The target is a YdhG-like domain-containing protein: MAHKTIKSYLASLSAERLEMVEAIRAVIAKNIGPQFEEGMQYGMPAWYLPHSEYEHGYHCDPKQPLPFASVASQKSHVGIYLFCIYCAPEEQERFVAEWKKTGCRLDMGKSCIRVKSFDQVPLPVIGRAIKRATAKKFVKAYEAVIPDAVKKKRAAKAKP

We start from this helical minibinder: DEEAEALREFLERFIREAKSGKGPFAREFMLFEPQILQVKNGEMSVEEFVKLLARSHGIDEVPEELLKALKELLEKFIEEI

Modelled complex:
């Protein structure tokens, strides 16, 4: 289902999934830097750096603003996608260690966390990770991991 | 060329490991799960997804023959998942 607004997306959720998604959205919104915008991206509630803040956008899909975080209810779980952690290995280690100290289960890929129930979501761990990922730090980490070929092409296009 | 061949090898390995659930690329394939879901929902074409993957490796142009082969491979994979 293609939802054009977060409101429309949330209206489609079961009560249980709505509670989880809303709680995760709230902790991210409380801790995220002012440069980020919230909206729908790739069919999910997301936060991103708009092109006004990062003109290049997402290197995989330049018409899209640079993704930062997103949360979605999926068939068997709620997915939490933290691009801000994906680009920063030391931050990822810290996040994993803090999550595990809470005793909550952690089912995580590189940038995707899968949670099946509200009691498995350590909201303060998420909030701290979001707060640490300022726009300046995130852009620096992101640009360090994109392919050199992309950087060279961006430099060539910028020349008069 | 070398970039096109690298993309083909990358995609074939990703699909193989995603199907098995094992190997270093199985977890990395989940990075693109939002886009895969868009393809399944008809909101992104398989061709658009192939081009997105190419750009993730710094490849702006995919030779037409390779594009057709990659599309067929991905269409089959996405139908399976």
């Amino acid at each position: 289902m293609a939802h054009k607004t977060i409101k429309s997306y949330l209206a489609s959720l079961s009560a249980e999934r709505l509670e989880m998604v809303e709680a995760i959205r709230a902790v991210i919104a409380k801790n995220i830097g002012p440069q980020f915008e919230e909206g729908m991206q790739y069919g999910m509630p997301a936060w991103y750096l708009p092109h006004s803040e990062y003109e290049h956008g997402y290197h995989c899909d330049p018409k899209q603003p640079l993704p930062f975080a997103s949360v979605a209810s999926q068939k068997s779980h709620v997915g939490i996608y933290l691009f801000c952690i994906y680009c920063a290995p030391e931050e990822q280690e810290r996040f994993v260690a803090e999550w595990k100290k809470t005793g909550c289960r952690l089912d995580m890929g590189k940038s995707c966390i899968r949670v099946k129930s509200f009691d498995q979501v350590p909201l303060p761990v998420i909030g701290r990770a979001i707060k640490r990922a300022t726009a300046k730090k995130f852009v620096k980490a992101y640009e360090a991991v994109i392919p050199d070929a992309v950087k060279k092409k961006r430099a060539a296009k910028a020349k008069p | 060329d070398e970039e096109a061949e690298a993309l083909r090898e990358f995609l074939e390995r990703f699909i193989r490991e995603a199907k098995s659930g094992k190997g270093p690329f199985a977890r990395e394939f989940m990075l693109f799960e939002p886009q895969i879901l868009q393809v399944k929902n008809g909101e992104m074409s398989v061709e658009e997804f192939v081009k997105l993957l190419a750009r993730s490796h710094g490849i702006d142009e995919v030779p037409e023959e390779l594009l057709k082969a990659l599309k067929e491979l991905l269409e089959k994979f996405i139908e399976e998942i």

Let's look at the site. The binder's second helix lies across the target's Tyr42, Met44, Tyr81, Phe83 and Tyr86. Its third helix meets the target loop around Cys60, and the loop that follows reaches the target's Lys153. Every structure and effect on binding here comes from a prediction model, not a laboratory test.

## Candidate 1

Upon E43K, L52H and R55V, the complex is predicted to form more readily. The binder's Lys43 hydrogen-bonds to the backbone of the target's Met1. His52 and Val55 still rest against the target's Cys60 loop, although valine gives up arginine's hydrogen bond there. Shedding that bond is evidently affordable in this combination, which becomes our baseline, the design to beat.

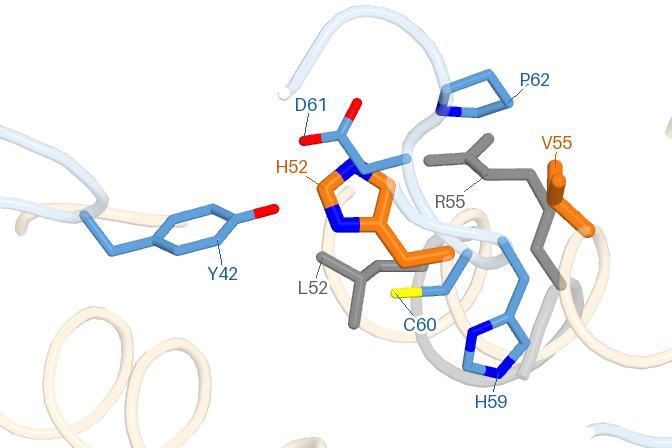
R55V and L52H, with old side chains in gray and new ones in orange, lie beside the target's His59, Cys60, Asp61 and Pro62 in blue. Throughout, dashed lines are the polar contacts of just the one model drawn; the discussion ignores those that don't recur across predictions.

## Candidate 2

Consider A26F with L37V, which improves predicted binding greatly. The binder's Phe26 finds no steady partner on the target, while position 37 moves from the target's Gln74 to Tyr81. A compact, branched side chain may sit better against that ring, though we cannot separate the two replacements. We keep both.

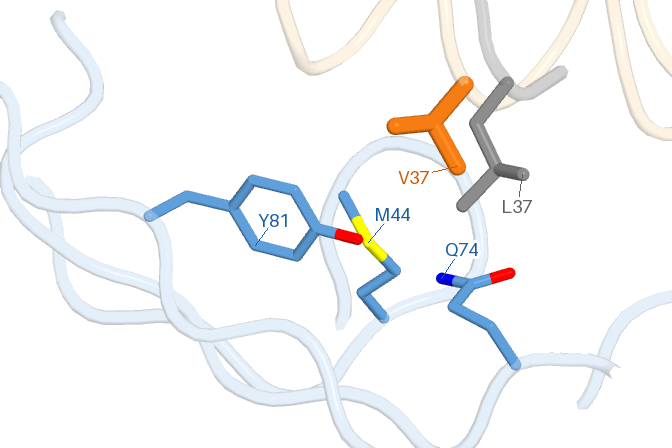
L37V is shown with the target's Met44, Gln74 and Tyr81.

## Candidate 3

According to the prediction, L11V, S20A and E28Q make the binder better at holding the target. The first two hardly involve the target. Gln28 stays against the target's Pro147 and adds a hydrogen bond to the backbone of Val145. An amide can donate to a backbone carbonyl, which a charged glutamate cannot, so this is the likeliest contributor. All three join the baseline.

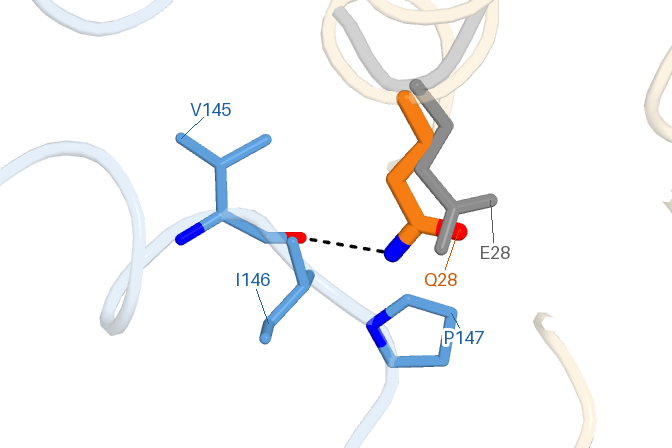
E28Q is shown with the target's Val145, Ile146 and Pro147.

## Candidate 4

Upon R27S, F32Q and P34M, the modelled complex forms far less readily. The binder cannot even be placed reliably, so we can only ask what was removed. In the baseline, Arg27 hydrogen-bonds to the target's Gln92 and Tyr86 backbone, Phe32 covers Cys60, and Pro34 nestles against Tyr42 and Phe83. Disturbing all three together is presumably too much, and the baseline stands.

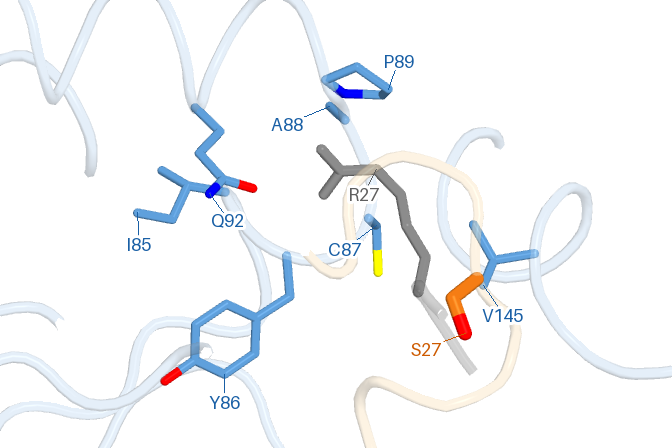
R27S, laid onto the earlier design's pose, appears near the target's Tyr86, Pro89 and Gln92.

## Candidate 5

Consider F29A, L31A and P34A, which sharply worsen predicted binding. Again, no trustworthy pose emerges. The binder's Phe29 normally leans on the target's Lys110, and Leu31 sits among His59, Phe83, Cys87, Tyr142 and Val145, a largely nonpolar pocket. Alanines here and at 34 probably leave too little surface to bury. We discard them.

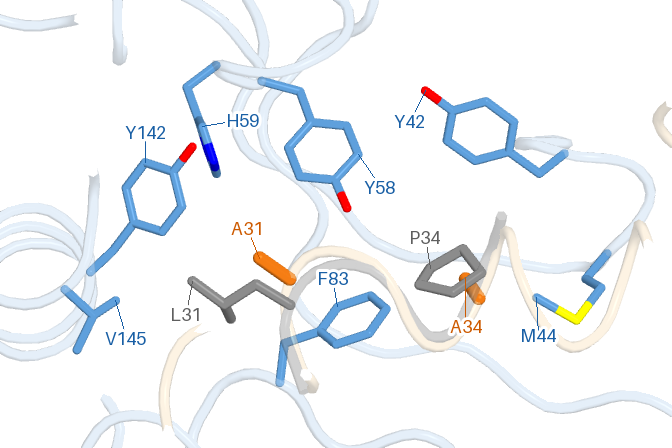
L31A and P34A are shown with the target's Tyr42, Phe83, Tyr142 and Val145.

## Candidate 6

According to the prediction, M30Q and V62I make the binder worse at holding the target. Position 62 stays clear of the interface. Gln30 retains methionine's contact with the target's Tyr86 but loses Ser111, and neighbouring Leu31 slips from Cys87 and Tyr142. That loosening may explain the result in this setting. Neither replacement is kept.

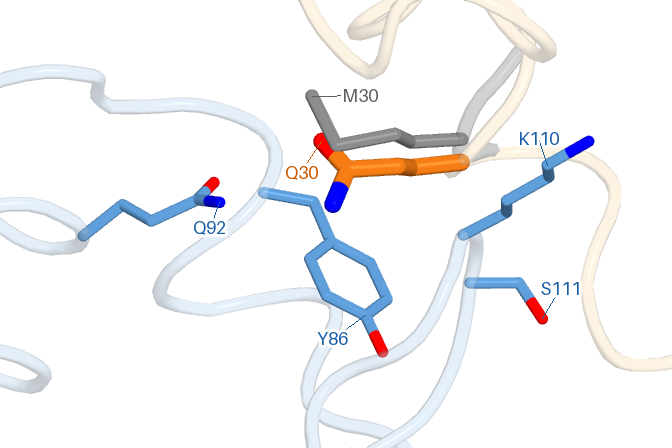
M30Q is shown with the target's Tyr86, Lys110 and Ser111.

## Candidate 7

Upon K19Y, F29Q and V37L, the complex is expected to form far less readily. The binder's Tyr19 preserves a backbone hydrogen bond to the target's Lys110, but Gln29 only grazes that lysine. Leu37 leaves the target's Tyr81 for Met44 and Gln74. This fits candidate 2's hint that valine suits the spot, although losing the ring at 29 could matter too. The baseline stays.

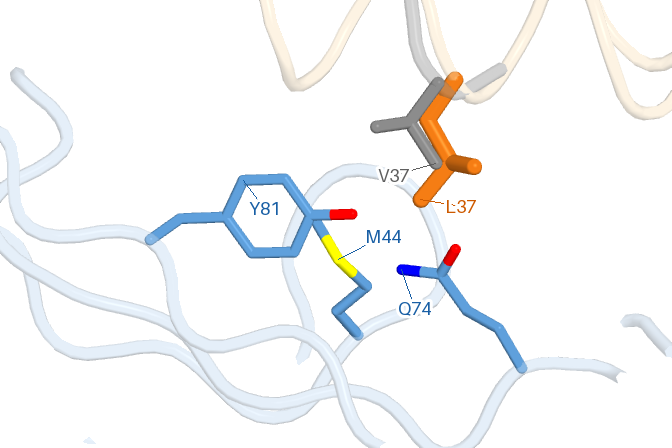
V37L is shown with the target's Met44, Gln74 and Tyr81.

## Candidate 8

Consider M30Y, E33I, P34W and N41L, which greatly worsen computed binding. The binder's Tyr30 no longer reaches the target's Ser111, and Ile33 and Leu41 forfeit hydrogen bonds to Ser111 and Gln74 respectively. Trp34 leaves the target's Phe83 and spreads toward Gln41, Met44 and Ser70. Extra bulk seems a poor exchange for those polar contacts, and we drop the set.

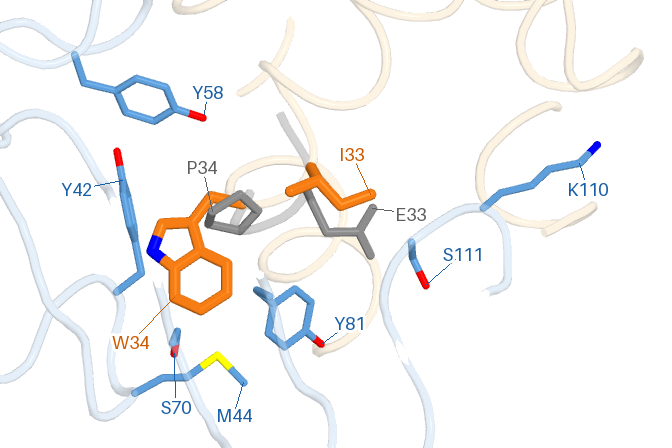
P34W and E33I are shown with the target's Tyr42, Met44, Ser70 and Ser111.

## Candidate 9

According to the prediction, F32L, E33S, Q35L and S56G make the binder better at holding the target. Leu32 and Gly56 only brush the target's Cys60 region, and Ser33 keeps just Ser111. Leu35 trades a hydrogen bond to the target's Tyr42 for nonpolar contact with both Tyr42 and Tyr58. The smaller residues may let the helices settle, since the binder's His52 now bonds to the backbone of the target's Cys60. This is our new baseline.

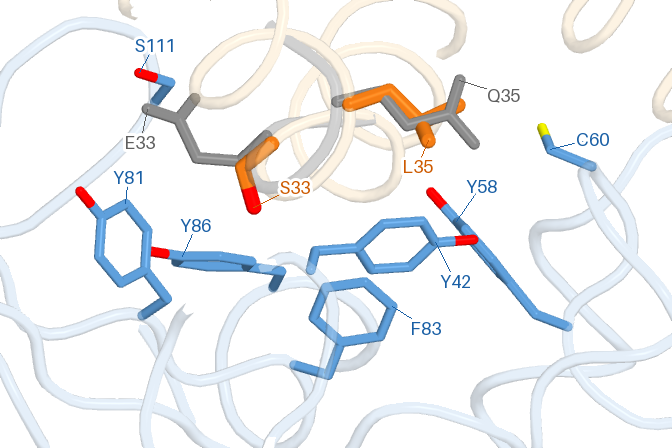
E33S and Q35L are shown with the target's Tyr42, Tyr58, Tyr81 and Ser111.

## Candidate 10

Upon K19R, F26W and M30Y, the modelled complex forms less readily. The binder's Arg19 changes little, Trp26 presses on the target's Lys110, and Tyr30 adds contacts from Met108 through Ser111. Meanwhile, the binder's Arg27 loses its hydrogen bonds and Gln28 pulls away from the target's Val145. The larger rings may gain their contacts by displacing the helix, and we leave them behind.

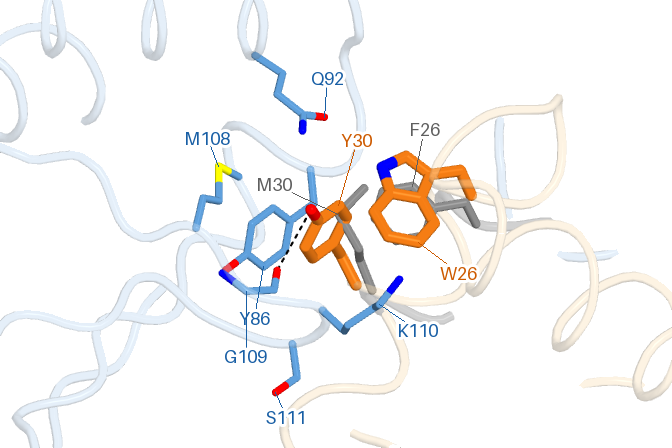
M30Y and F26W are shown with the target's Tyr86, Met108, Lys110 and Ser111.

## Candidate 11

Consider E3D, F26M and G58F, which sharply worsen predicted binding. The binder's Met26 touches the target's Lys110, and Asp3 pairs with Lys153. But Phe58 lacks glycine's backbone hydrogen bond to Lys153, and the binder's Asp60 loses its salt bridge there. Glycine may permit a loop shape that phenylalanine resists. We stay with the baseline.

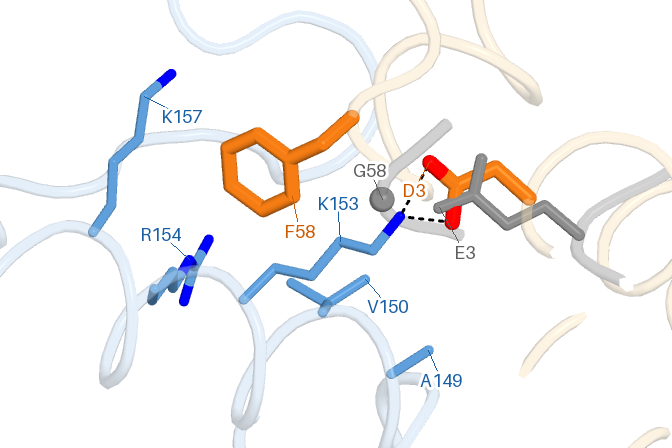
G58F and E3D are shown with the target's Val150, Lys153 and Lys157.

## Candidate 12

According to the prediction, D60E and L73K leave the binder no better or worse at holding the target. Lys73 is away from the interface, and the longer Glu60 switches its salt bridge from the target's Lys153 to Lys157. Either lysine appears to serve, and the baseline is unchanged.

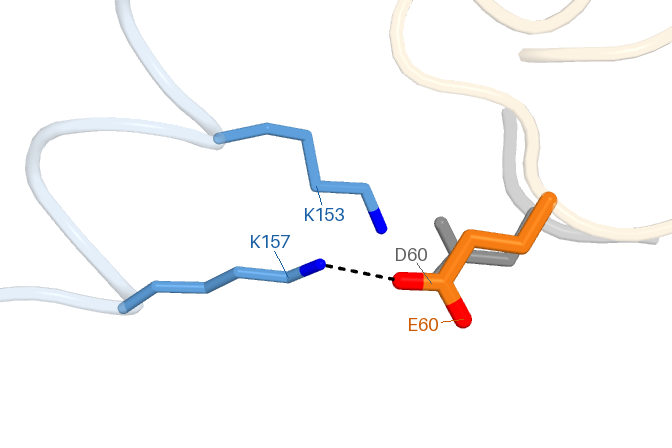
D60E is shown with the target's Lys153 and Lys157.

## Candidate 13

Upon E3I, F29Y and L31I, the complex is predicted to form about as readily. The binder's Ile3 makes no lasting contact, while Tyr29 keeps the target's Lys110 and adds Ser111. Ile31 still meets the target's His59 and Phe83 but loses Cys87, Tyr142 and Val145. These conservative replacements seem tolerable together, but we do not adopt them.

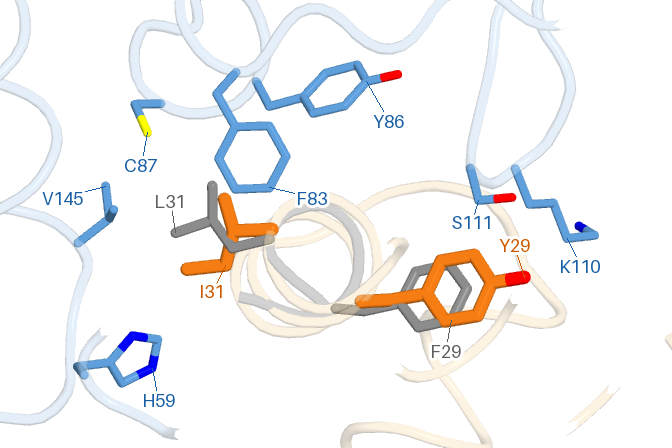
L31I and F29Y are shown with the target's His59, Phe83, Lys110 and Ser111.

## Candidate 14

Consider A18V, F29I, P34S and K43A, which leave predicted binding about where it was. The binder's Ile29 lets go of the target's Lys110 as Val18 takes it up, perhaps compensating. Ser34 keeps the target's Tyr42 without Phe83, and Ala43 loses a faint contact with Met1. So neither Phe29 nor Pro34 looks indispensable, though our baseline retains both.

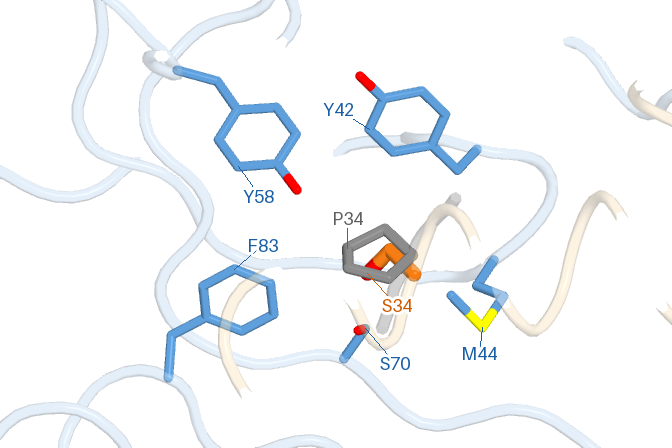
P34S is shown with the target's Tyr42, Met44 and Phe83.

## Candidate 15

According to the prediction, E3D, L31Q and L32F make the binder much worse at holding the target. Asp3 has no partner, and Phe32 returns to the target's Cys60, as in earlier baselines. Gln31 keeps its backbone hydrogen bond to the target's Tyr58 but loses His59, Phe83 and Cys87. Since isoleucine was tolerated, the suspect is a polar amide in a greasy pocket. We reject the set.

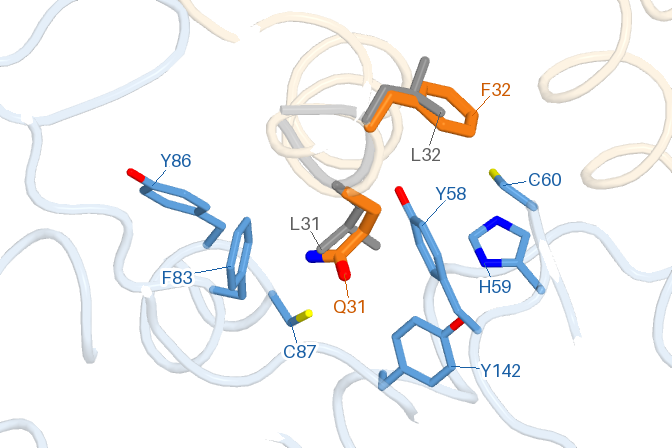
L31Q and L32F are shown with the target's Cys60, Phe83, Cys87 and Tyr142.

## Candidate 16

Upon F10Y, M30Q and E79K, the modelled complex forms more readily. The binder's Tyr10 skims the target's Pro147, Lys79 contacts nothing steadily, and Gln30 holds Tyr86. Unlike in candidate 6, the methionine has no Ser111 contact to lose. The binder's Phe26, Phe29 and Leu32 gain contacts, while Arg27 loses its hydrogen bonds. The contacts do not single out a cause, and all three replacements enter the baseline.

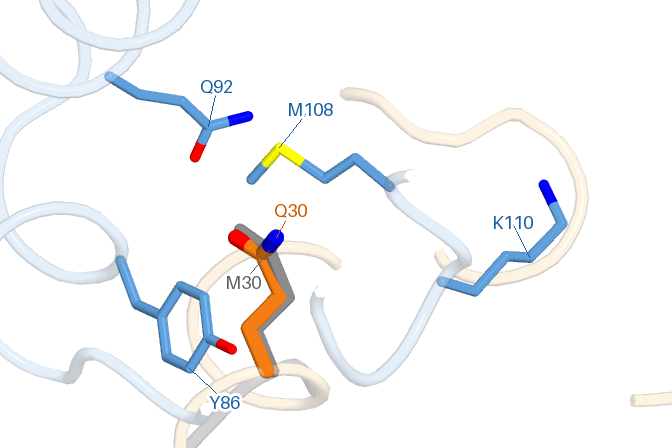
M30Q is shown with the target's Tyr86, Gln92, Met108 and Lys110.

## Candidate 17

Consider R27K, F29I, L31F and S33T, which greatly worsen computed binding. The binder's Lys27 adds the target's Val145, Phe31 reaches Phe138, and Thr33 gains Tyr81, Phe83 and a hydrogen bond to Ser111. Ile29 loses the target's Lys110 and Ser111, this time without Val18 to help. That loss or crowding may be responsible, but the contacts leave it unclear. The baseline holds.

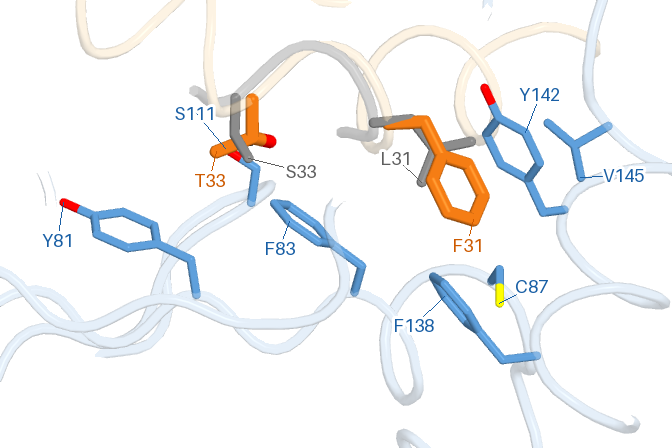
L31F and S33T are shown with the target's Tyr81, Phe83, Ser111 and Phe138.

## What the target asks of a binder

The best design is candidate 16, predicted to bind far better than the starting one: DEEAEALREYVERFIREAKAGKGPFFRQFQLLSPLIVQVKNGKMSVEEFVKHLAVGHGIDEVPEELLKALKELLEKFIKEI

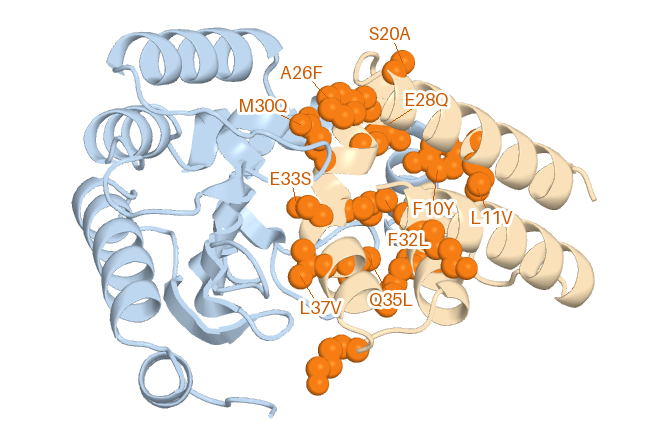
The final complex has the target in pale blue, the binder in pale orange, and side chains that differ from the start as orange spheres.

Most replacements came in groups, so these lessons are inferences. The predictions favor an interface carried by the binder's second helix. They favor a medium aliphatic side chain at 31 for the target's Phe83 pocket, a small residue at 34, leucine at 35 against Tyr42 and Tyr58, and valine at 37 against Tyr81. At the edges, they favor an aromatic ring at 29 beside the target's Lys110, an amide at 28 for the Val145 backbone, and serine at 33 by Ser111. Farther along the binder, His52 and Val55 suit the target's Cys60 loop, while glycine at 58 and an acid at 60 suit its nearby lysines.

The predictions disfavor combinations that put alanine, glutamine or phenylalanine at 31, or large rings at 30, 34 or 58. Here, extra contacts from bulkier side chains are no guarantee of better predicted binding.